Designing a minibinder against a bacterial DUF2147 domain-containing protein

Target, a bacterial DUF2147 domain-containing protein: MKKPFKFLCFVLLVAASSAFAQNNAIVGQWQTIDDASGKPKAIVKIYEQDGNIYGKIIRLFLSAGEDPDPVCFKCTDERKNQKVIGMIILKGSKKRGSEWSGGTILDPENGKTYRCKIWLDEGQLKVRGYLGIFFRTQTWYRVK

Starting minibinder: QREERRQELLREYAEFIEQNPGVFAVEDEEGSEEEVRAIIAEDAGGDEEEYEIRYEVAMALAEKLREEKRRQ

Predicted starting complex, target first:
């Protein structure tokens, strides 16, 4: 027999409202851009699990003649030879002040993983990847 | 070999810089020598020779990147 969930909802609403405002800001679907061509590259679904932020590729924008369902041949971990569509490429970021950090992002084209920082700027998602002391920042655009 | 490791790191970092427009170095934003050394030390995993090689590579490429941006 279920107990009255209403009491838990009241407590959770107070705490969840604060947590939802912070994490809900980047949860959703985001279009990535190929920096070289300026064209759409992928749709990444960002979601929260156990206080951590993850991102899964749910769609690729491919040119005619390209493999419609590519794998990550260059990956060196459990993602090696796994399908890129459906792959979790953003792992383990947590809200830290005004940004999400402490996690990594994988580039499925070269199989390399980078430390990352993520933040919102004017409704756009800034995703910064680092290799050593060097970094670059991409802008992802909200879908829907 | 030290020189082989140095060339390996040079290729990796240069590839990252060349493949991605808008690459910057941490020292350009923060200017913190402490932060730069901490990042390189973490990457080196406690190995002093790896640290020295990584530091040399990072400084050479950051200098080159800074010069290229100044000329533009």
């Amino acid at each position: 027999m279920k107990k009255p969930f209403k009491f838990l909802c009241f407590v959770l609403l107070v705490a969840a409202s604060s947590a939802f405002a912070q994490n809900n800001a980047i949860v959703g679907q985001w279009q990535t851009i190929d920096d070289a061509s300026g064209k759409p590259k992928a749709i990444v679904k960002i979601y929260e699990q156990d206080g951590n932020i993850y991102g899964k590729i749910i769609r690729l924008f491919l040119s005619a003649g390209e493999d419609p369902d590519p794998v990550c041949f260059k990956c060196t971990d459990e993602r090696k030879n796994q399908k890129v569509i459906g792959m979790i490429i953003l792992k383990g970021s947590k809200k830290r002040g005004s940004e999400w950090s402490g996690g990594t992002i994988l580039d499925p084209e070269n199989g390399k993983t980078y430390r990352c920082k993520i933040w919102l700027d004017e409704g756009q998602l800034k995703v910064r990847g680092y290799l050593g002391i060097f970094f670059r920042t991409q802008t992802w655009y909200r879908v829907k | 070999q030290r020189e082989e490791r140095r060339q390996e790191l040079l290729r990796e970092y240069a590839e990252f810089i060349e493949q991605n427009p808008g690459v910057f170095a941490v020292e350009d934003e923060e200017g913190s020598e402490e932060e730069v050394r901490a990042i390189i030390a973490e990457d080196a995993g406690g190995d002093e020779e790896e640290y020295e090689i990584r530091y040399e590579v990072a400084m050479a490429l950051a200098e080159k990147l800074r010069e290229e941006k100044r000329r533009q």

All structures and binding effects described here were predicted by computation, and none was measured.

Trial 1. With F16M, in the binder's first helix, the modelled interface deteriorated sharply. In the starting design, which served as the first parent, the ring of Phe16 lay against target residues Tyr114, Leu131, Phe134 and Phe135. The methionine variant could not be placed reliably on the target, so there were no new contacts to compare. Methionine is also hydrophobic, but it is slender and flexible, and this largely aromatic patch may need a flat, rigid partner. Phe16 was kept.

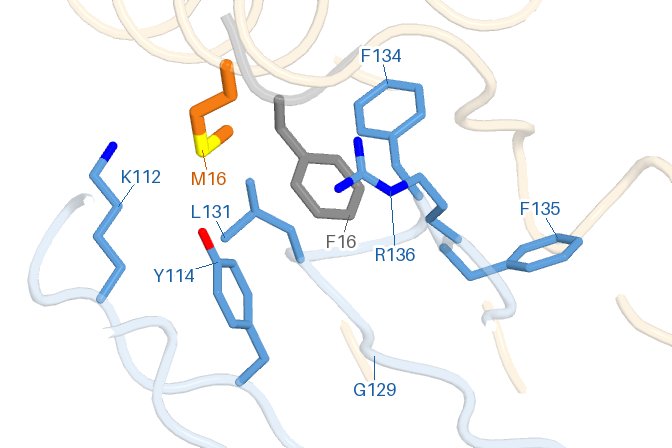
F16M with target residues including Tyr114, Leu131, Phe134 and Phe135, showing the old side chain in gray, the new one in orange and the target's residues in blue. In every panel, a dashed line is a polar contact in that particular model; the description keeps to bonds found in a majority of the models.

Trial 2. F24R, in the loop after the first helix, outperformed the parent in silico. Binder Phe24 had rested against target Phe135 and shared a backbone-to-backbone hydrogen bond with it, and Arg24 did both as well. A main-chain bond can survive a change of side chain, and arginine's long aliphatic stem can lie along an aromatic ring. The neighbouring binder residue Val23 also gained contact with Phe135, although that small change need not explain the result. The variant became the parent.

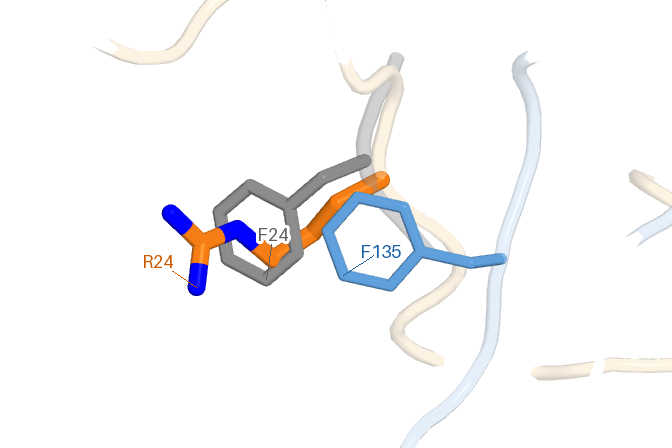
F24R beside target Phe135.

Trial 3. Q19R, near the end of the first helix, was predicted to be tolerated, with no clear change. Binder Gln19 had only grazed target Asn110, whereas Arg19 lay against it and formed salt bridges with target Asp107 and Glu109. Such charge pairs often bring little net benefit, because both partners give up water and a long side chain loses its freedom of movement. That may have been the case here, and the parent kept Gln19.

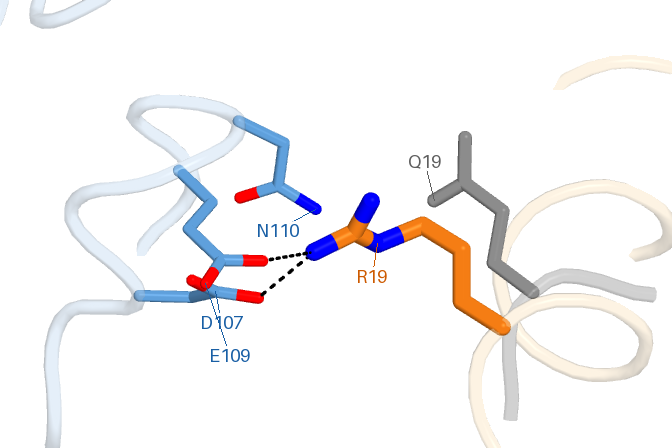
Q19R with target Asp107, Glu109 and Asn110.

Trial 4. The modelled interface improved with P21A, in the loop after the first helix. Binder Pro21 had made glancing contact with target Arg136, and Ala21 lightly brushed both Arg136 and Asp35 of the target. Meanwhile, the contact between binder Val23 and target Phe135 disappeared again. These changes do not explain the gain, though removing proline's backbone constraint may have let the loop settle more comfortably. P21A was carried forward along with F24R.

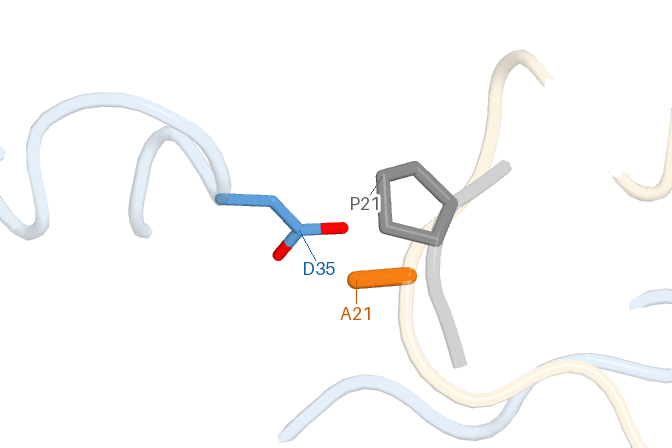
P21A near target Asp35.

Trial 5. F16V underperformed the parent in silico. Binder Val16 still met target Tyr114 and Leu131 and also touched Lys112, but it lost the contacts that phenylalanine had made with Phe134 and Phe135. The salt bridge from binder Glu15 to target Lys112 was lost too. A short, branched side chain apparently could not span the patch as the ring had, and the substitution was dropped.

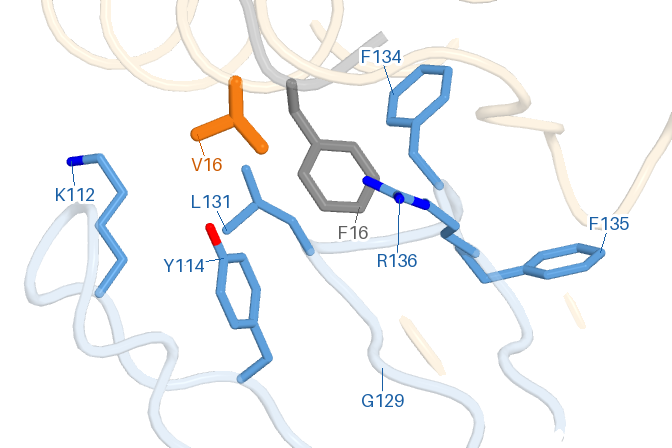
F16V among target residues including Lys112, Tyr114, Leu131, Phe134 and Phe135.

Trial 6. F16L+E27N was predicted to be severely damaging. Binder Leu16 retained contact with target Leu131 but not with Tyr114, Phe134 or Phe135. In the binder's loop, Asn27 skimmed target Ile133 just as Glu27 had. The lost aromatic contacts make position 16 the likelier cause, in keeping with the methionine and valine results, but neither substitution was tried alone. The parent stayed as it was.

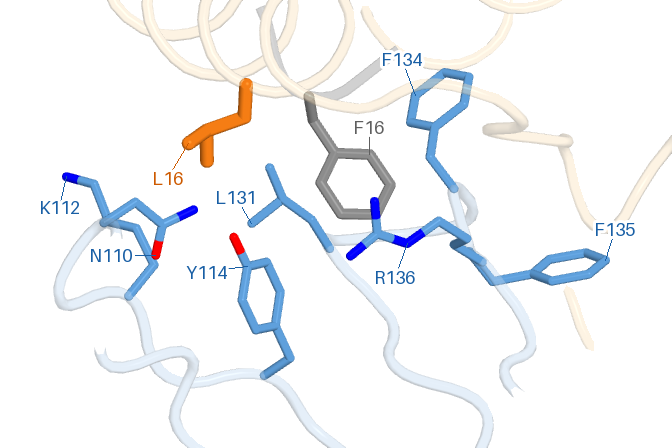
F16L with target residues including Tyr114, Leu131, Phe134 and Phe135.

Trial 7. N20W+A58Q, in the loop and the third helix respectively, was predicted to be advantageous. Binder Asn20 had touched target Arg136 and formed a hydrogen bond with it. Trp20 gave up the bond but stayed against the arginine, whose positive charge can interact favorably with an indole ring. Binder Ala58 had contacted only target Ile133, while the longer Gln58 kept that contact, reached Phe134 and formed a hydrogen bond to the Ile133 backbone. Glutamine plausibly suited this spot because even a hydrophobic stretch has polar main-chain groups that need partners. The gain cannot be assigned to either substitution alone, and both entered the parent.

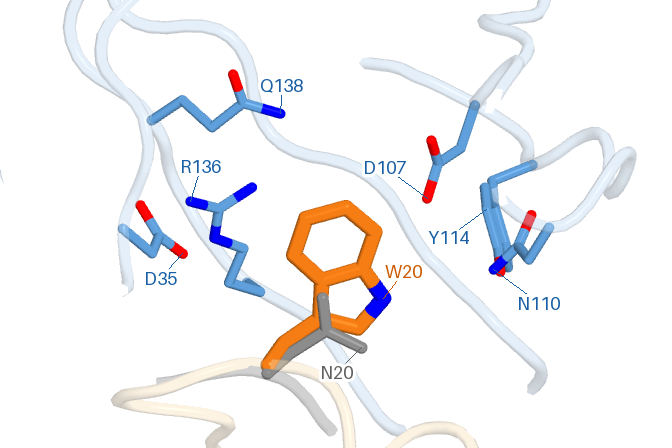
N20W with target Arg136 and nearby residues, including Asp35, Asp107 and Tyr114.

Trial 8. R24Y left the modelled interface about as good as the parent's. Binder Tyr24, like Arg24, leaned on target Phe135 and preserved the main-chain hydrogen bond to it. Phenylalanine, arginine and tyrosine had thus all made the same interactions, so those interactions do not reveal why the original phenylalanine fared less well. Arg24 was retained.

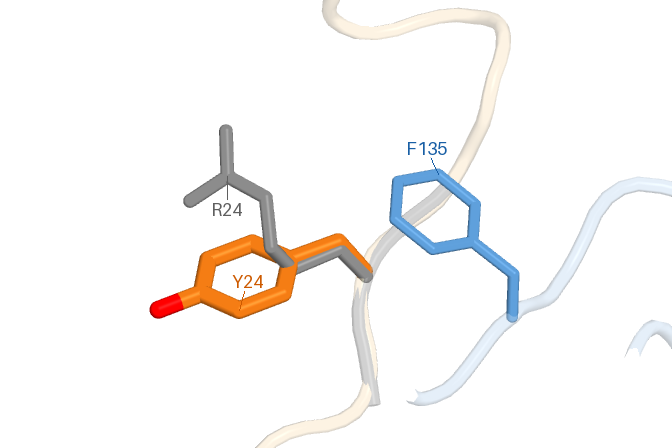
R24Y beside target Phe135.

Trial 9. A21D performed on a par with the parent in silico. In this parent, binder Ala21 made only marginal contact with target Arg136, and Asp21 did the same. No salt bridge formed, which illustrates that placing opposite charges near each other does not ensure that they pair. Ala21 stayed.

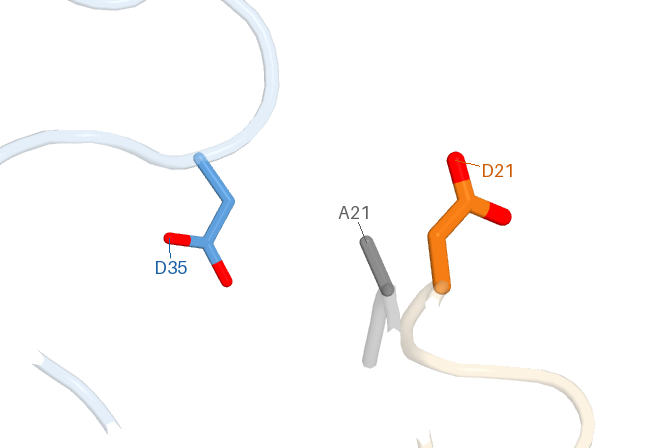
A21D near target Asp35.

Trial 10. With V23T+I40M, the modelled interface deteriorated. Val23, in the binder's loop, had sat against target Phe134, whereas Thr23 only brushed Phe134 and Phe135. In the binder's second helix, Met40 maintained the contact that Ile40 had made with target Ile133. Threonine resembles valine in shape but has a hydroxyl in place of a methyl group, which probably suited the aromatic surface less well. The more flexible methionine may also have contributed, and the pair was discarded.

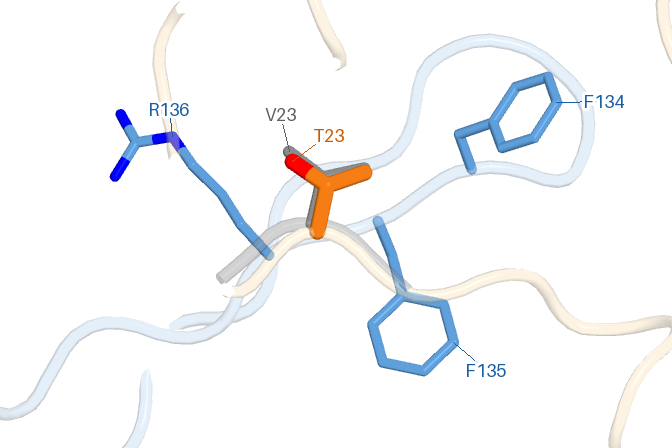
V23T with target Phe134, Phe135 and Arg136.

Trial 11. The loop substitution E27Y was predicted to be tolerated but brought no benefit. Binder Tyr27 remained at the fringe of target Ile133, as Glu27 had been, while binder Ala25 gained a contact with that same isoleucine. Since exchanging a negative charge for an aromatic ring mattered so little, position 27 probably contributed little to the interface. The parent kept Glu27.

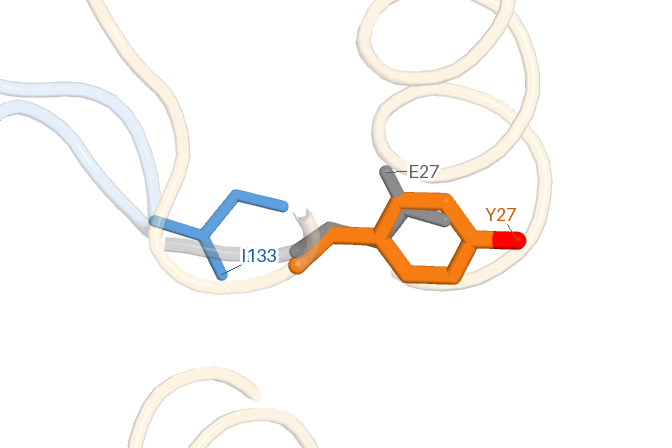
E27Y near target Ile133.

Trial 12. E12Y, in the first helix, roughly matched the parent in silico. Binder Glu12 already lay against target Leu131, presumably through the carbon portion of its side chain, and Tyr12 met the same residue without finding another partner. The larger nonpolar surface seemed to add nothing useful, and the substitution was not adopted.

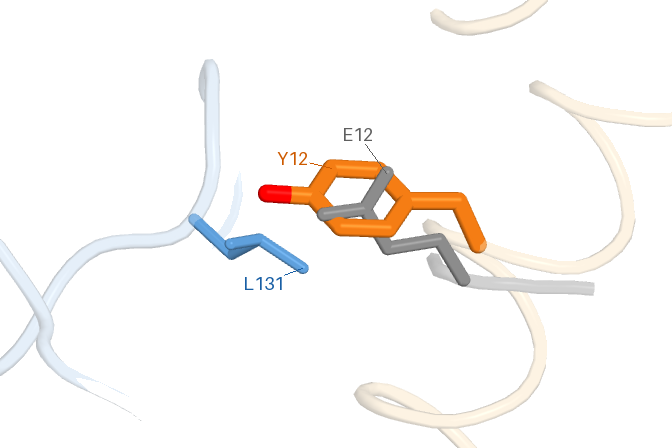
E12Y beside target Leu131.

Trial 13. Y13W+L61H, in the first and third helices, underperformed the parent in silico by a wide margin. Binder Trp13 preserved the tyrosine's contacts with target Leu131 and Phe134 and added a hydrogen bond to the Leu131 backbone. Binder His61 touched target Phe134, as Leu61 had. The contacts therefore do not account for the loss. The bulkier tryptophan may have crowded the site, or the polar histidine may have been costly to bury, but the trial could not separate these possibilities. Neither substitution was kept.

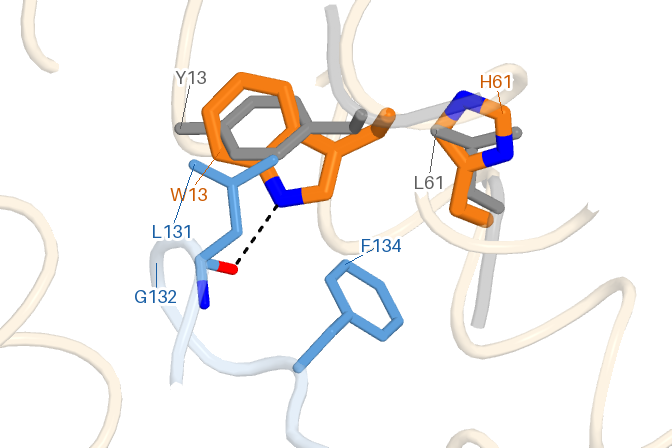
Y13W+L61H with target Leu131, Gly132 and Phe134.

Trial 14. F16W was predicted to be damaging. Binder Trp16 maintained the contacts with target Tyr114, Leu131, Phe134 and Phe135, extended to Arg136 and formed a hydrogen bond with Tyr114. However, binder Glu15 lost its salt bridge to target Lys112, so the larger ring may have fitted only by displacing its neighbours. Together with the earlier variants, this suggested that the site favored both the aromatic character and the particular size of phenylalanine. Phe16 remained.

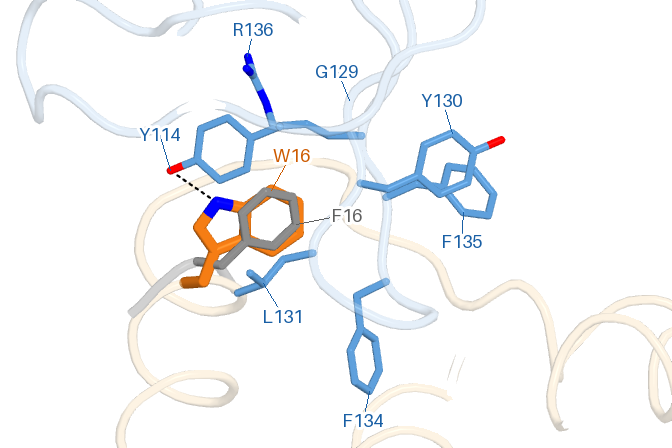
F16W among target residues including Tyr114, Leu131, Phe134, Phe135 and Arg136.

Trial 15. After L61T, the modelled interface held about level. Binder Thr61 still reached target Phe134, despite being smaller and more polar than leucine. Position 61 could evidently accept some polarity, although this did not establish whether the larger histidine had been acceptable in trial 13. The parent kept Leu61.

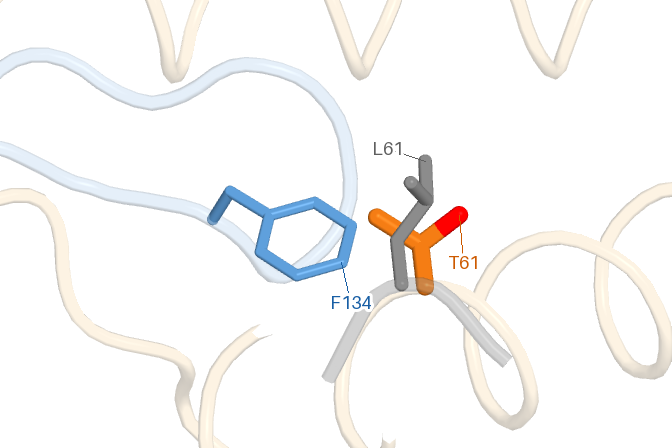
L61T beside target Phe134.

Trial 16. I17K, in the first helix, underperformed the parent in silico. Binder Ile17 had formed part of the hydrophobic surface around target Phe134, while Lys17 found no consistent partner on the target. The salt bridge between binder Glu15 and target Lys112 also disappeared. The charged lysine probably turned toward water, leaving the target's ring less well covered, and Ile17 was retained.

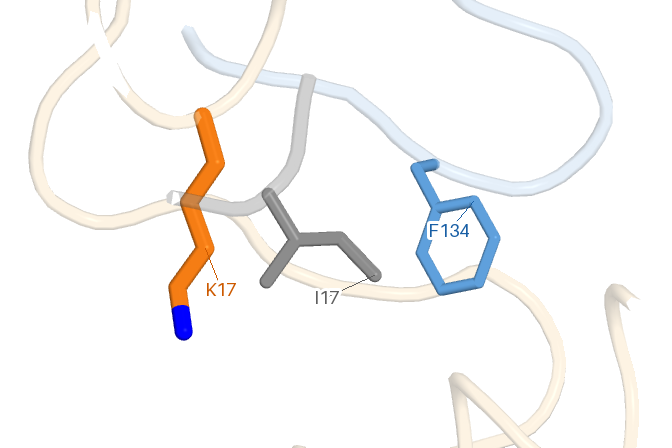
I17K near target Phe134.

The best design overall came from trial 7 and carried N20W+P21A+F24R+A58Q. It far outperformed the starting design in silico, and its interface was predicted with confidence.

Final minibinder: QREERRQELLREYAEFIEQWAGVRAVEDEEGSEEEVRAIIAEDAGGDEEEYEIRYEVQMALAEKLREEKRRQ

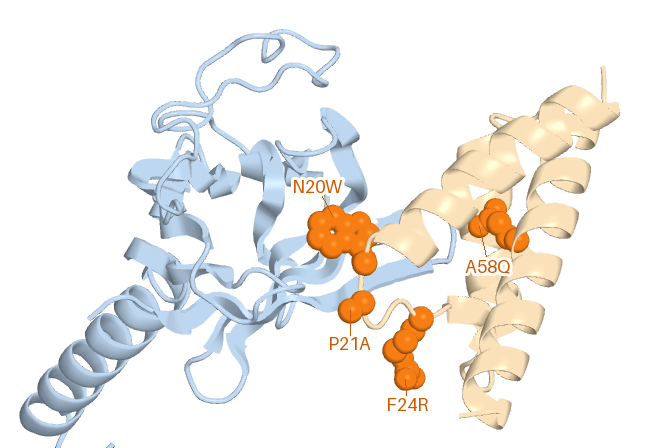
The whole final complex, with the target in pale blue, the binder in pale orange and the side chains that differ from the start as orange spheres.

The predictions favor a binder that wraps the target's largely hydrophobic stretch from Leu131 to Phe135. The clearest preference is for phenylalanine at binder position 16, where it links that stretch to target Tyr114. Target Phe134 is further enclosed by binder Tyr13, Ile17, Val23, Ala25, Leu61 and Ala62. Among these, a nonpolar side chain appears important at 17 and, less certainly, at 23, while 61 accepts threonine. Binder Val26, Ile39 and Ile40 supply aliphatic cover for target Ile133, though none was varied alone.

Around this core, the favored design has main-chain hydrogen bonds from binder positions 24 and 26 to target Phe135 and Ile133, respectively. The predictions prefer arginine or tyrosine to phenylalanine at 24, and alanine or aspartate to proline at 21. They also favor, as a pair, binder Trp20 against target Arg136 and binder Gln58 bonded to the target backbone at Ile133. In the final model, binder Gln19 forms hydrogen bonds with target Asp107 and Asn110, and binder Glu15 pairs with target Lys112. That salt bridge was missing from several underperforming variants, though its own contribution was never isolated.

The predictions argue against aliphatic or larger side chains at binder position 16, lysine at 17, and the combinations V23T+I40M and Y13W+L61H. They give little reason to add charge at 19 or 21, or an aromatic ring at 12 or 27. An extra hydrogen bond or salt bridge did not by itself ensure better predicted binding, so preserving the fit around the target's hydrophobic stretch should come first.